The surface this nanobody covers is a patch of loop, short helix and strand on the RQC P-site tRNA stabilizing factor from Eubacteriales, where hydrophobic side chains lie among polar groups. Every structure and binding effect described here, however believable, was computed and not measured.

Target sequence: MRLDKWLKVSRLIKRRTVANEACDNGRITVGGRVVKASYEVKVGDILEMKFGEKTFRVEVLSTADIVGKADASAMYQQL

Starting nanobody: QVQLQESGGGLVQAGGSLRLSCAVSGITISDYFMYWYRQAPGKQRELVAIIFKSGITDYADSAKGRFTISRDNTKNTVYLQMDNLKPEDTAVYYCNARDGGIHYWGQGTQVTVSS

Backbone model:
């Protein structure tokens, strides 16, 4: 699953265009490396996301294409 | 009192199969996200499989095509069927139940795969 889609499906970023823009601005890293919106997300990846002065770190637990808001938070574990 | 009890671990030859069980009491498993994790000596605990409240399943790449998570809501039990086992699957396997900020963990069951 593309990173921009994963961010939307997991509801960490509500709109895919905003997720794509965050990737293009270098705000998202995996294992210390800046990743593109097209990055193929894997279970076990550690994403680090910068939102202003805050850094948000999550472990990817699922890349399933789910539609339920209640299920979205199960796709990751905040670190 | 919530209890998650894993069983079904043991010693198996490479290429063999095991079925792990996680018997749950004190909560209803269909209200929870259910996970299998594993931890090998000297390594971080890693996700193996998830079953969502909806029944949708997903797997780590290392488990895809070989492992199957399932549940029996009438027995309040979660399973991990492990096929085509490899020495690198050797670990303690843990059952985890999660709902929001609430986490429950089992004690783990040892799986040892010999060549």
């Amino acid at each position: 699953m593309r990173l921009d889609k994963w961010l939307k499906v997991s509801r960490l970023i509500k709109r895919r265009t905003v997720a794509n823009e965050a990737c293009d601005n270098g705000r998202i890293t995996v294992g210390g490396r800046v990743v593109k919106a097209s990055y193929e997300v894997k279970v076990g990846d550690i994403l680090e996301m910068k939102f202003g002065e805050k850094t948000f770190r999550v472990e990817v637990l699922s890349t399933a294409d789910i539609v339920g808001k209640a299920d979205a938070s199960a796709m990751y574990q905040q670190l | 009192q919530v209890q998650l009890q894993e069983s079904g671990g043991g010693l198996v030859q490479a290429g063999g199969s095991l079925r792990l069980s996680c018997a749950v009491s004190g909560i209803t498993i269909s209200d929870y996200f259910m996970y299998w994790y594993r931890q090998a000596p000297g390594k971080q605990r890693e996700l193996v499989a998830i079953i969502f409240k909806s029944g949708i399943t997903d797997y780590a790449d290392s488990a895809k095509g070989r492992f199957t998570i399932s549940r029996d809501n009438t027995k309040n039990t979660v399973y991990l069927q492990m096929d085509n086992l490899k020495p690198e699957d050797t670990a303690v396997y843990y059952c985890n139940a999660r709902d929001g900020g609430i986490h429950y963990w089992g004690q783990g069951t040892q799986v040892t795969v010999s060549s």

Numbering runs sequentially along each chain, without an antibody scheme. The target offered loop residues V43 and L61 to V67, a helix spanning A70 to M75, and strand residues Y76 and Q77. Every mutation was in the binder.

The first variant combined I50Y, F52S and R98F. In CDR2, I50 lay against target A74, and F52 against S62, I66, D71, A74 and M75. In CDR3, R98 hydrogen-bonded to target Q77 and the backbone of S73 and Y76. The variant ranked far lower than the start. It could not be placed reliably on the target, and no single mutation could be blamed.

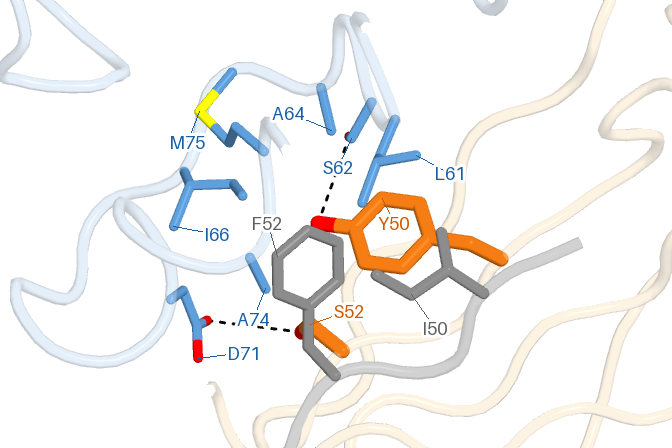
F52S and I50Y near target S62, I66 and A74, with old side chains gray, new ones orange and target residues blue. Only one of the repeated predictions is pictured each time, with dashes for its possible hydrogen bonds; some don't hold up in repeat predictions, and the text doesn't count them.

F52S was then tried alone, replacing the ring that spanned the target's loop and helix. This was a far poorer predicted binder, with no dependable pose. Serine is probably too small and polar to fill that space.

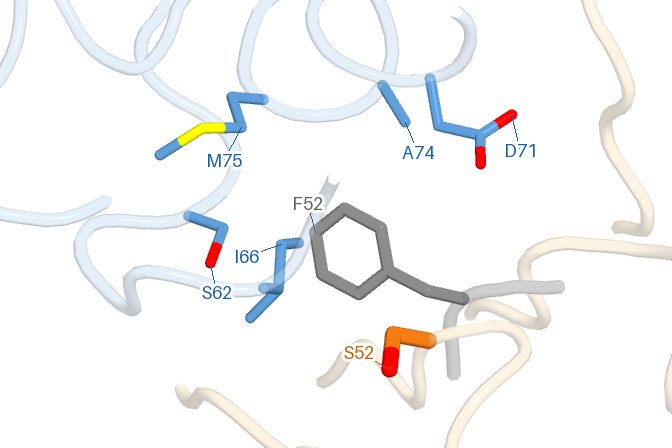
F52S among target S62, I66, D71, A74 and M75.

In CDR1, F33L replaced a ring resting on target D71 and A74. The mutation was expected to reduce affinity. Its pose was uncertain, so contacts could not explain why.

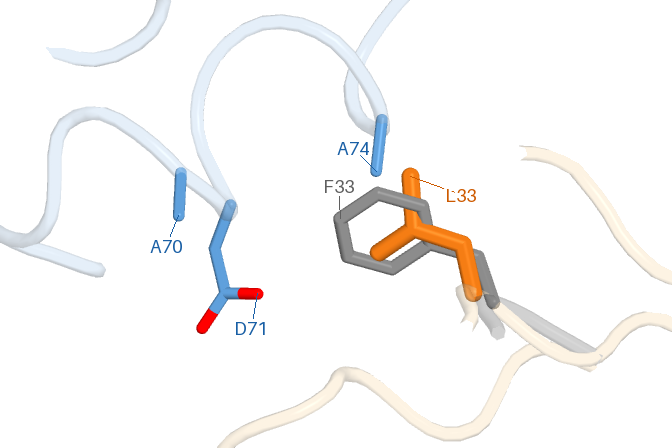
F33L beside target A70, D71 and A74.

F33V swapped the same ring for valine. It ranked higher and became the best design so far. V33 kept only the A74 contact, while binder K53 settled against target D71 and binder I50 left A74. A short side chain may have given CDR2 room to sit differently on the helix.

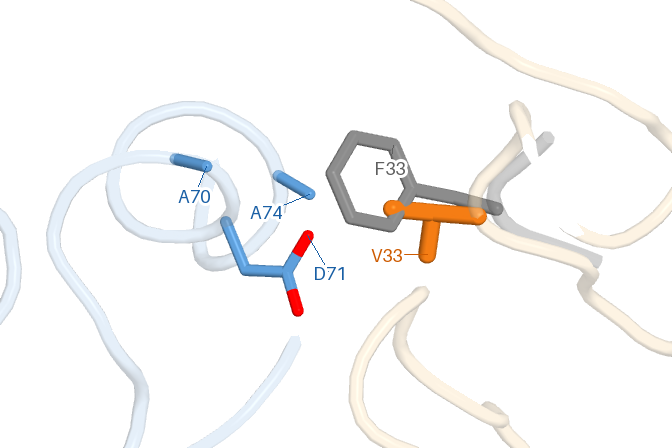
F33V beside target A70, D71 and A74.

On that background came I50L, I56L and Y59F. I50 now touched target S62, I56 leaned on I66, and Y59 grazed V43. The result was a better predicted binder, and all three mutations were carried forward. L50 still met S62, L56 only brushed A64, I66 and V67, and F59 remained at the edge of V43. These contacts did not explain the gain.

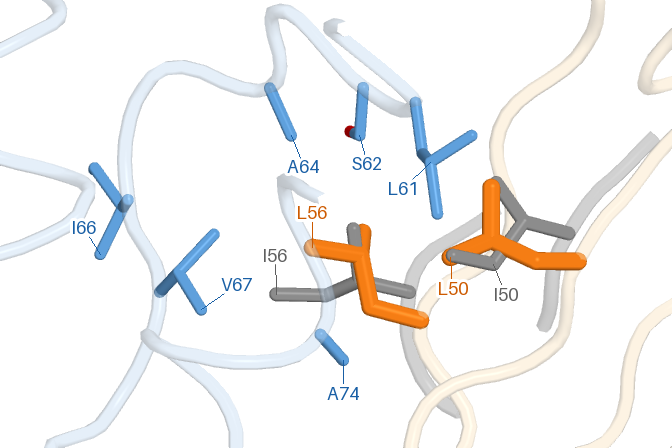
I50L and I56L near target S62, A64, I66 and V67.

The next variant carried Y35M, S54K and R98S. Y35, in CDR1, had rested on target L61 and hydrogen-bonded to the A74 backbone. The backbone of S54 had bonded to target D71, and R98 to the backbone of S73 and Y76. It ranked far below the best design so far and gave no reliable pose. Losing the bonds to the target's backbone was a plausible cause.

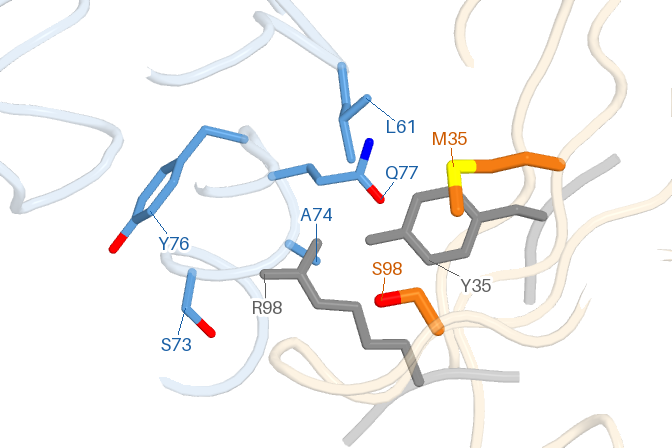
R98S and Y35M near target L61, S73, A74 and Y76.

K53R, S54A and L56W altered CDR2, where K53 lay against target D71, the backbones of K53 and S54 bonded to it, and L56 skimmed the target loop. Together they were expected to reduce affinity greatly. Yet R53 added a salt bridge to D71 and a bond to the A70 backbone, A54 kept its backbone bond, and W56 met I66. The richer contacts left the drop unexplained.

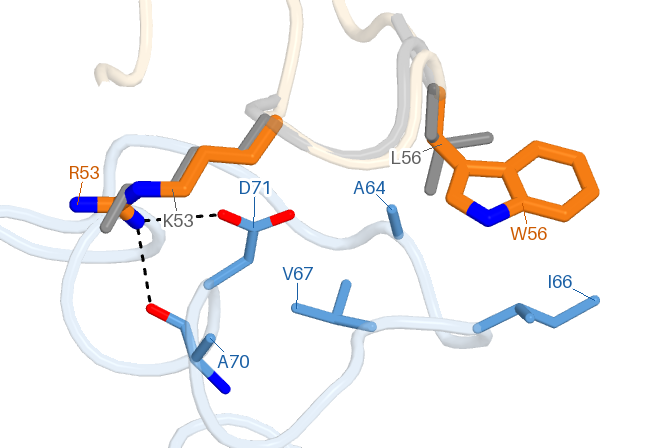
K53R and L56W near target I66, A70 and D71.

Another variant joined T28I, V33F and L56I. T28 had no lasting contact, V33 touched target A74, and L56 brushed the loop. This one ranked far lower. I28 and I56 made no stable contact, while F33 reached target D71 again. Binder S54 gained a side-chain bond to D71, but K53 stopped resting on it, perhaps displaced by the ring.

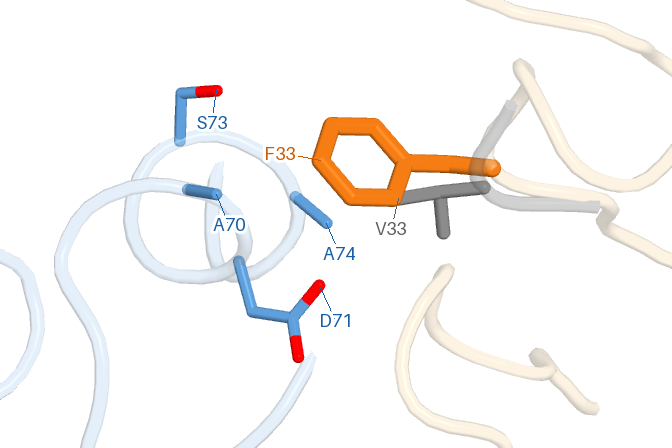
V33F beside target A70, D71, S73 and A74.

L50S, F52H and S54K came next. L50 had touched target S62, F52 had nestled among S62, V67, D71, A74 and M75, and the S54 backbone had bonded to D71. Predicted binding was far poorer, and no trustworthy pose emerged. As with F52S, a more polar residue at 52 may have suited the site badly, although it was not tested alone here.

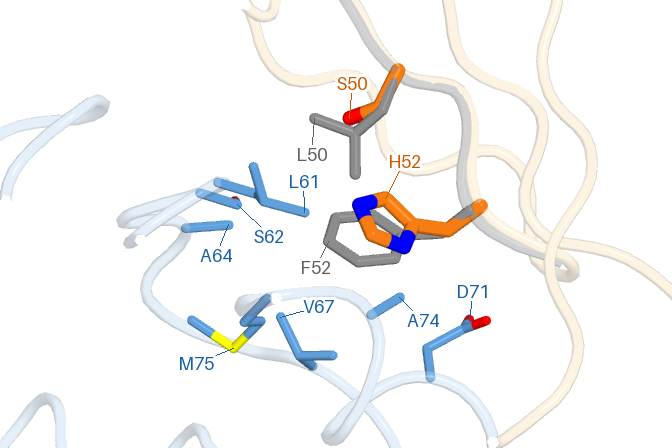
F52H and L50S, laid onto the earlier design's pose, near target S62, V67, A74 and M75.

V33F, L50I and L56G changed residues that touched target A74, touched S62 and skimmed the loop, respectively. The combination ranked far lower. I50 shifted to A74, G56 had no steady partner, and F33 again took the place of binder K53 against target D71. Glycine may also have loosened CDR2.

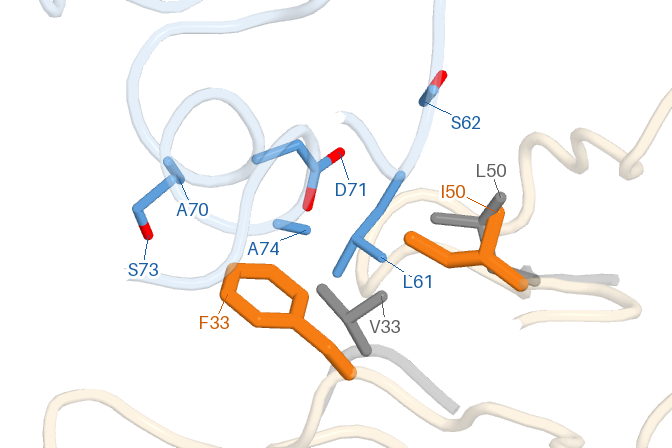
V33F and L50I near target S62, D71 and A74.

Then came D58I, F59S and R98H. D58, in CDR2, had hydrogen-bonded to target S62 and the backbone of T63 and A64. F59 had grazed V43, and R98 had held the backbone of S73 and Y76. A large loss of affinity was expected, and the pose was unresolved. Isoleucine's side chain cannot hydrogen-bond and histidine lacks arginine's reach, so both polar anchors may have failed.

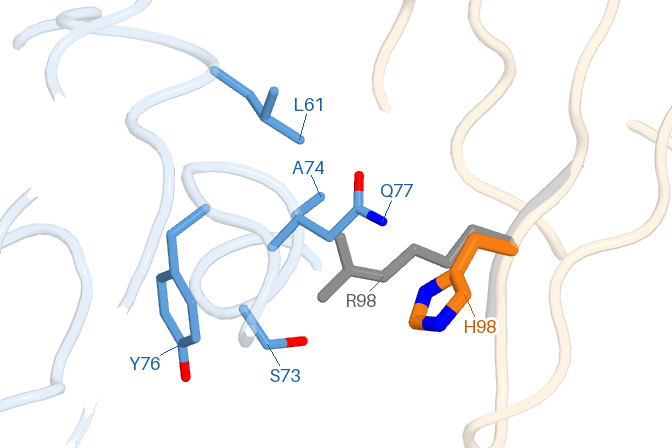
R98H, laid onto the earlier design's pose, near target S73, Y76 and Q77.

L50M, L56Y and D58S all faced the target loop, where L50 met S62, L56 made glancing contact and D58 bonded to S62, T63 and A64. The variant was a poorer predicted binder. M50 spread across target L61, S62 and A74, Y56 found no stable contact, and S58 bonded only to S62. The lost backbone bonds may have outweighed the extra packing.

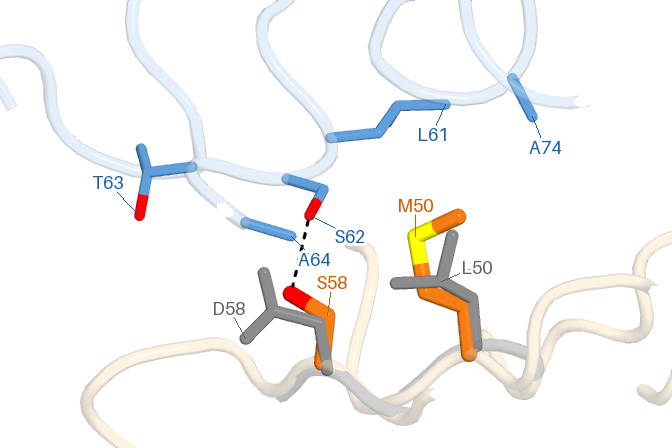
D58S and L50M near target L61, S62, T63 and A64.

Y35N, on its own, replaced the tyrosine that lay on target L61 and bonded to the A74 backbone. It ranked far lower. N35 made no lasting contact and binder L50 left target S62, though binder H103 gained a bond to Q77. Asparagine can hydrogen-bond, but was probably too short to do so here.

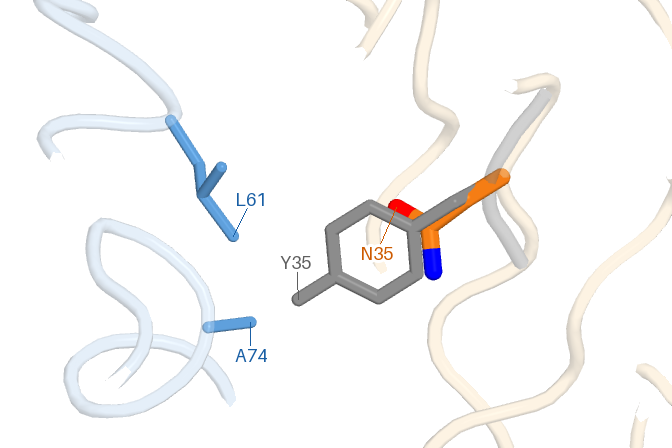
Y35N beside target L61 and A74.

Y35N was also combined with L56F and R98I, changing the tyrosine on target L61 and A74, the leucine near the loop and the arginine bonded to S73 and Y76. This was a far poorer predicted binder that could not be positioned with confidence. Y35N alone had caused a large drop, so the share of the other two was unclear.

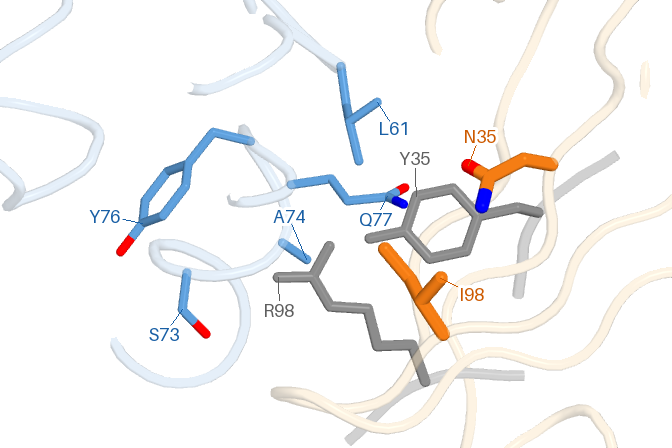
R98I and Y35N near target L61, S73, A74 and Y76.

Y35I put a purely hydrophobic side chain where tyrosine had met target L61 and A74. It was expected to reduce affinity sharply. I35 scarcely reached L61 and made no bond to A74, while binder L50 moved from target S62 to L61. The site seemed to need tyrosine's length and hydroxyl, beyond mere greasiness.

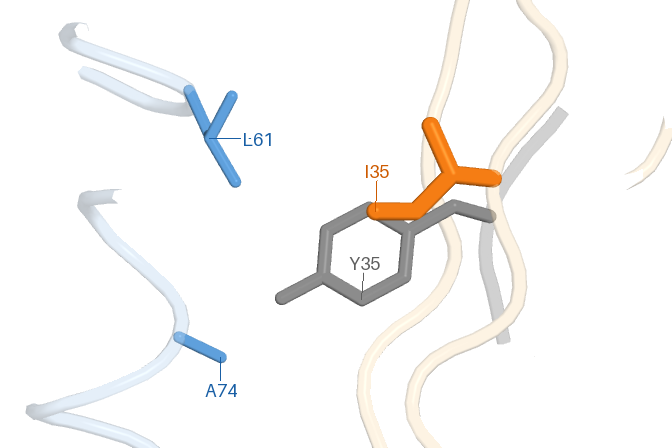
Y35I beside target L61 and A74.

V33Q replaced the valine on target A74 with a longer, polar residue. The variant ranked lower. Q33 kept that contact and bonded to target D71 and the A70 backbone, but binder L50 lost S62. The new bonds may not have repaid the cost of fitting a longer side chain and stripping water from it.

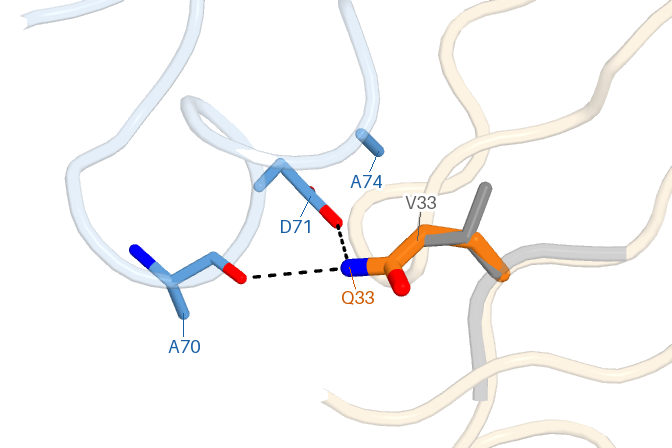
V33Q beside target A70, D71 and A74.

T28I, L50I and D58V changed a threonine with no steady partner, the leucine on target S62 and the aspartate bonded to S62, T63 and A64. Predicted affinity fell steeply. I28 stayed unengaged, I50 moved to target L61, V58 touched S62 without any hydrogen bonds, and binder F52 lost V67. As in the other variants at 58, the missing aspartate bonds were a likely contributor.

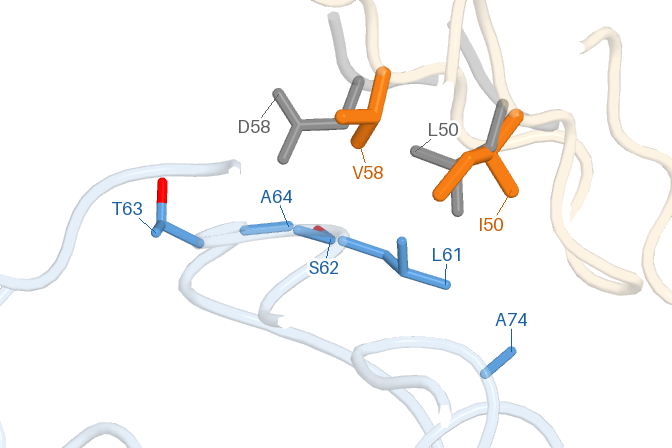
D58V and L50I near target L61, S62, T63 and A64.

V33F alone restored the original ring in place of the valine on target A74. It made a poorer predicted binder. F33 touched D71 and A74, and binder S54 gained a bond to D71 while K53 lost its packing there. This supported a preference for a compact residue, and suggested that the accompanying mutations had deepened the earlier V33F losses.

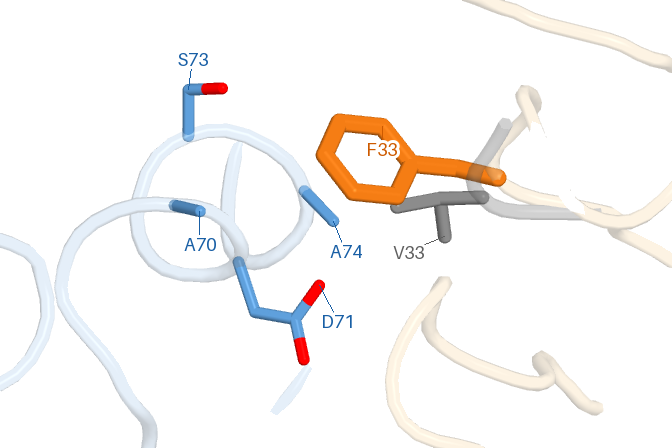
V33F beside target A70, D71, S73 and A74.

The best design overall carried F33V, I50L, I56L and Y59F. It ranked far higher than the start and had a confidently predicted interface.

Final sequence: QVQLQESGGGLVQAGGSLRLSCAVSGITISDYVMYWYRQAPGKQRELVALIFKSGLTDFADSAKGRFTISRDNTKNTVYLQMDNLKPEDTAVYYCNARDGGIHYWGQGTQVTVSS

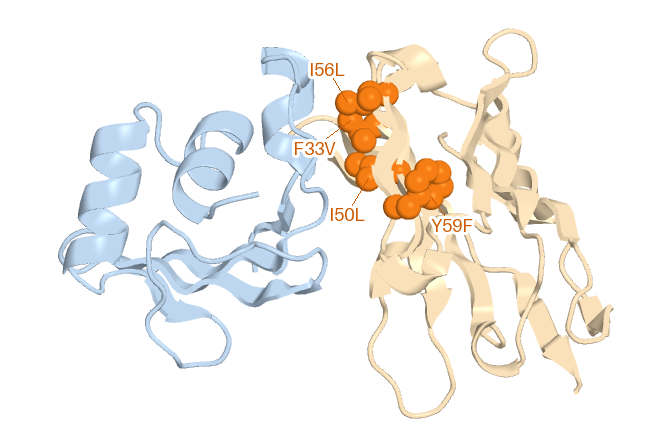
The final complex, with the target pale blue, the binder pale orange and the side chains that differ from the start as orange spheres.

Against this target, the predictions favor two aromatic anchors on the binder: F52 between the target's loop and helix, and Y35 lying on L61 while bonding to the A74 backbone. They also favor keeping D58 and R98 to grip the target's backbone, although those were only ever changed alongside other residues. In the final model, the backbones of binder K53 and S54 held target D71, while framework L47 covered V43 and L61 and Y37 bonded to Q77. Neither framework position was varied.

At binder position 33, the predictions favor compact valine over phenylalanine, leucine or glutamine, and they support L50, L56 and F59 as a set. They argue against shrinking the aromatic anchors, giving up hydrogen bonds to the target's backbone, or assuming that added contacts will improve a design.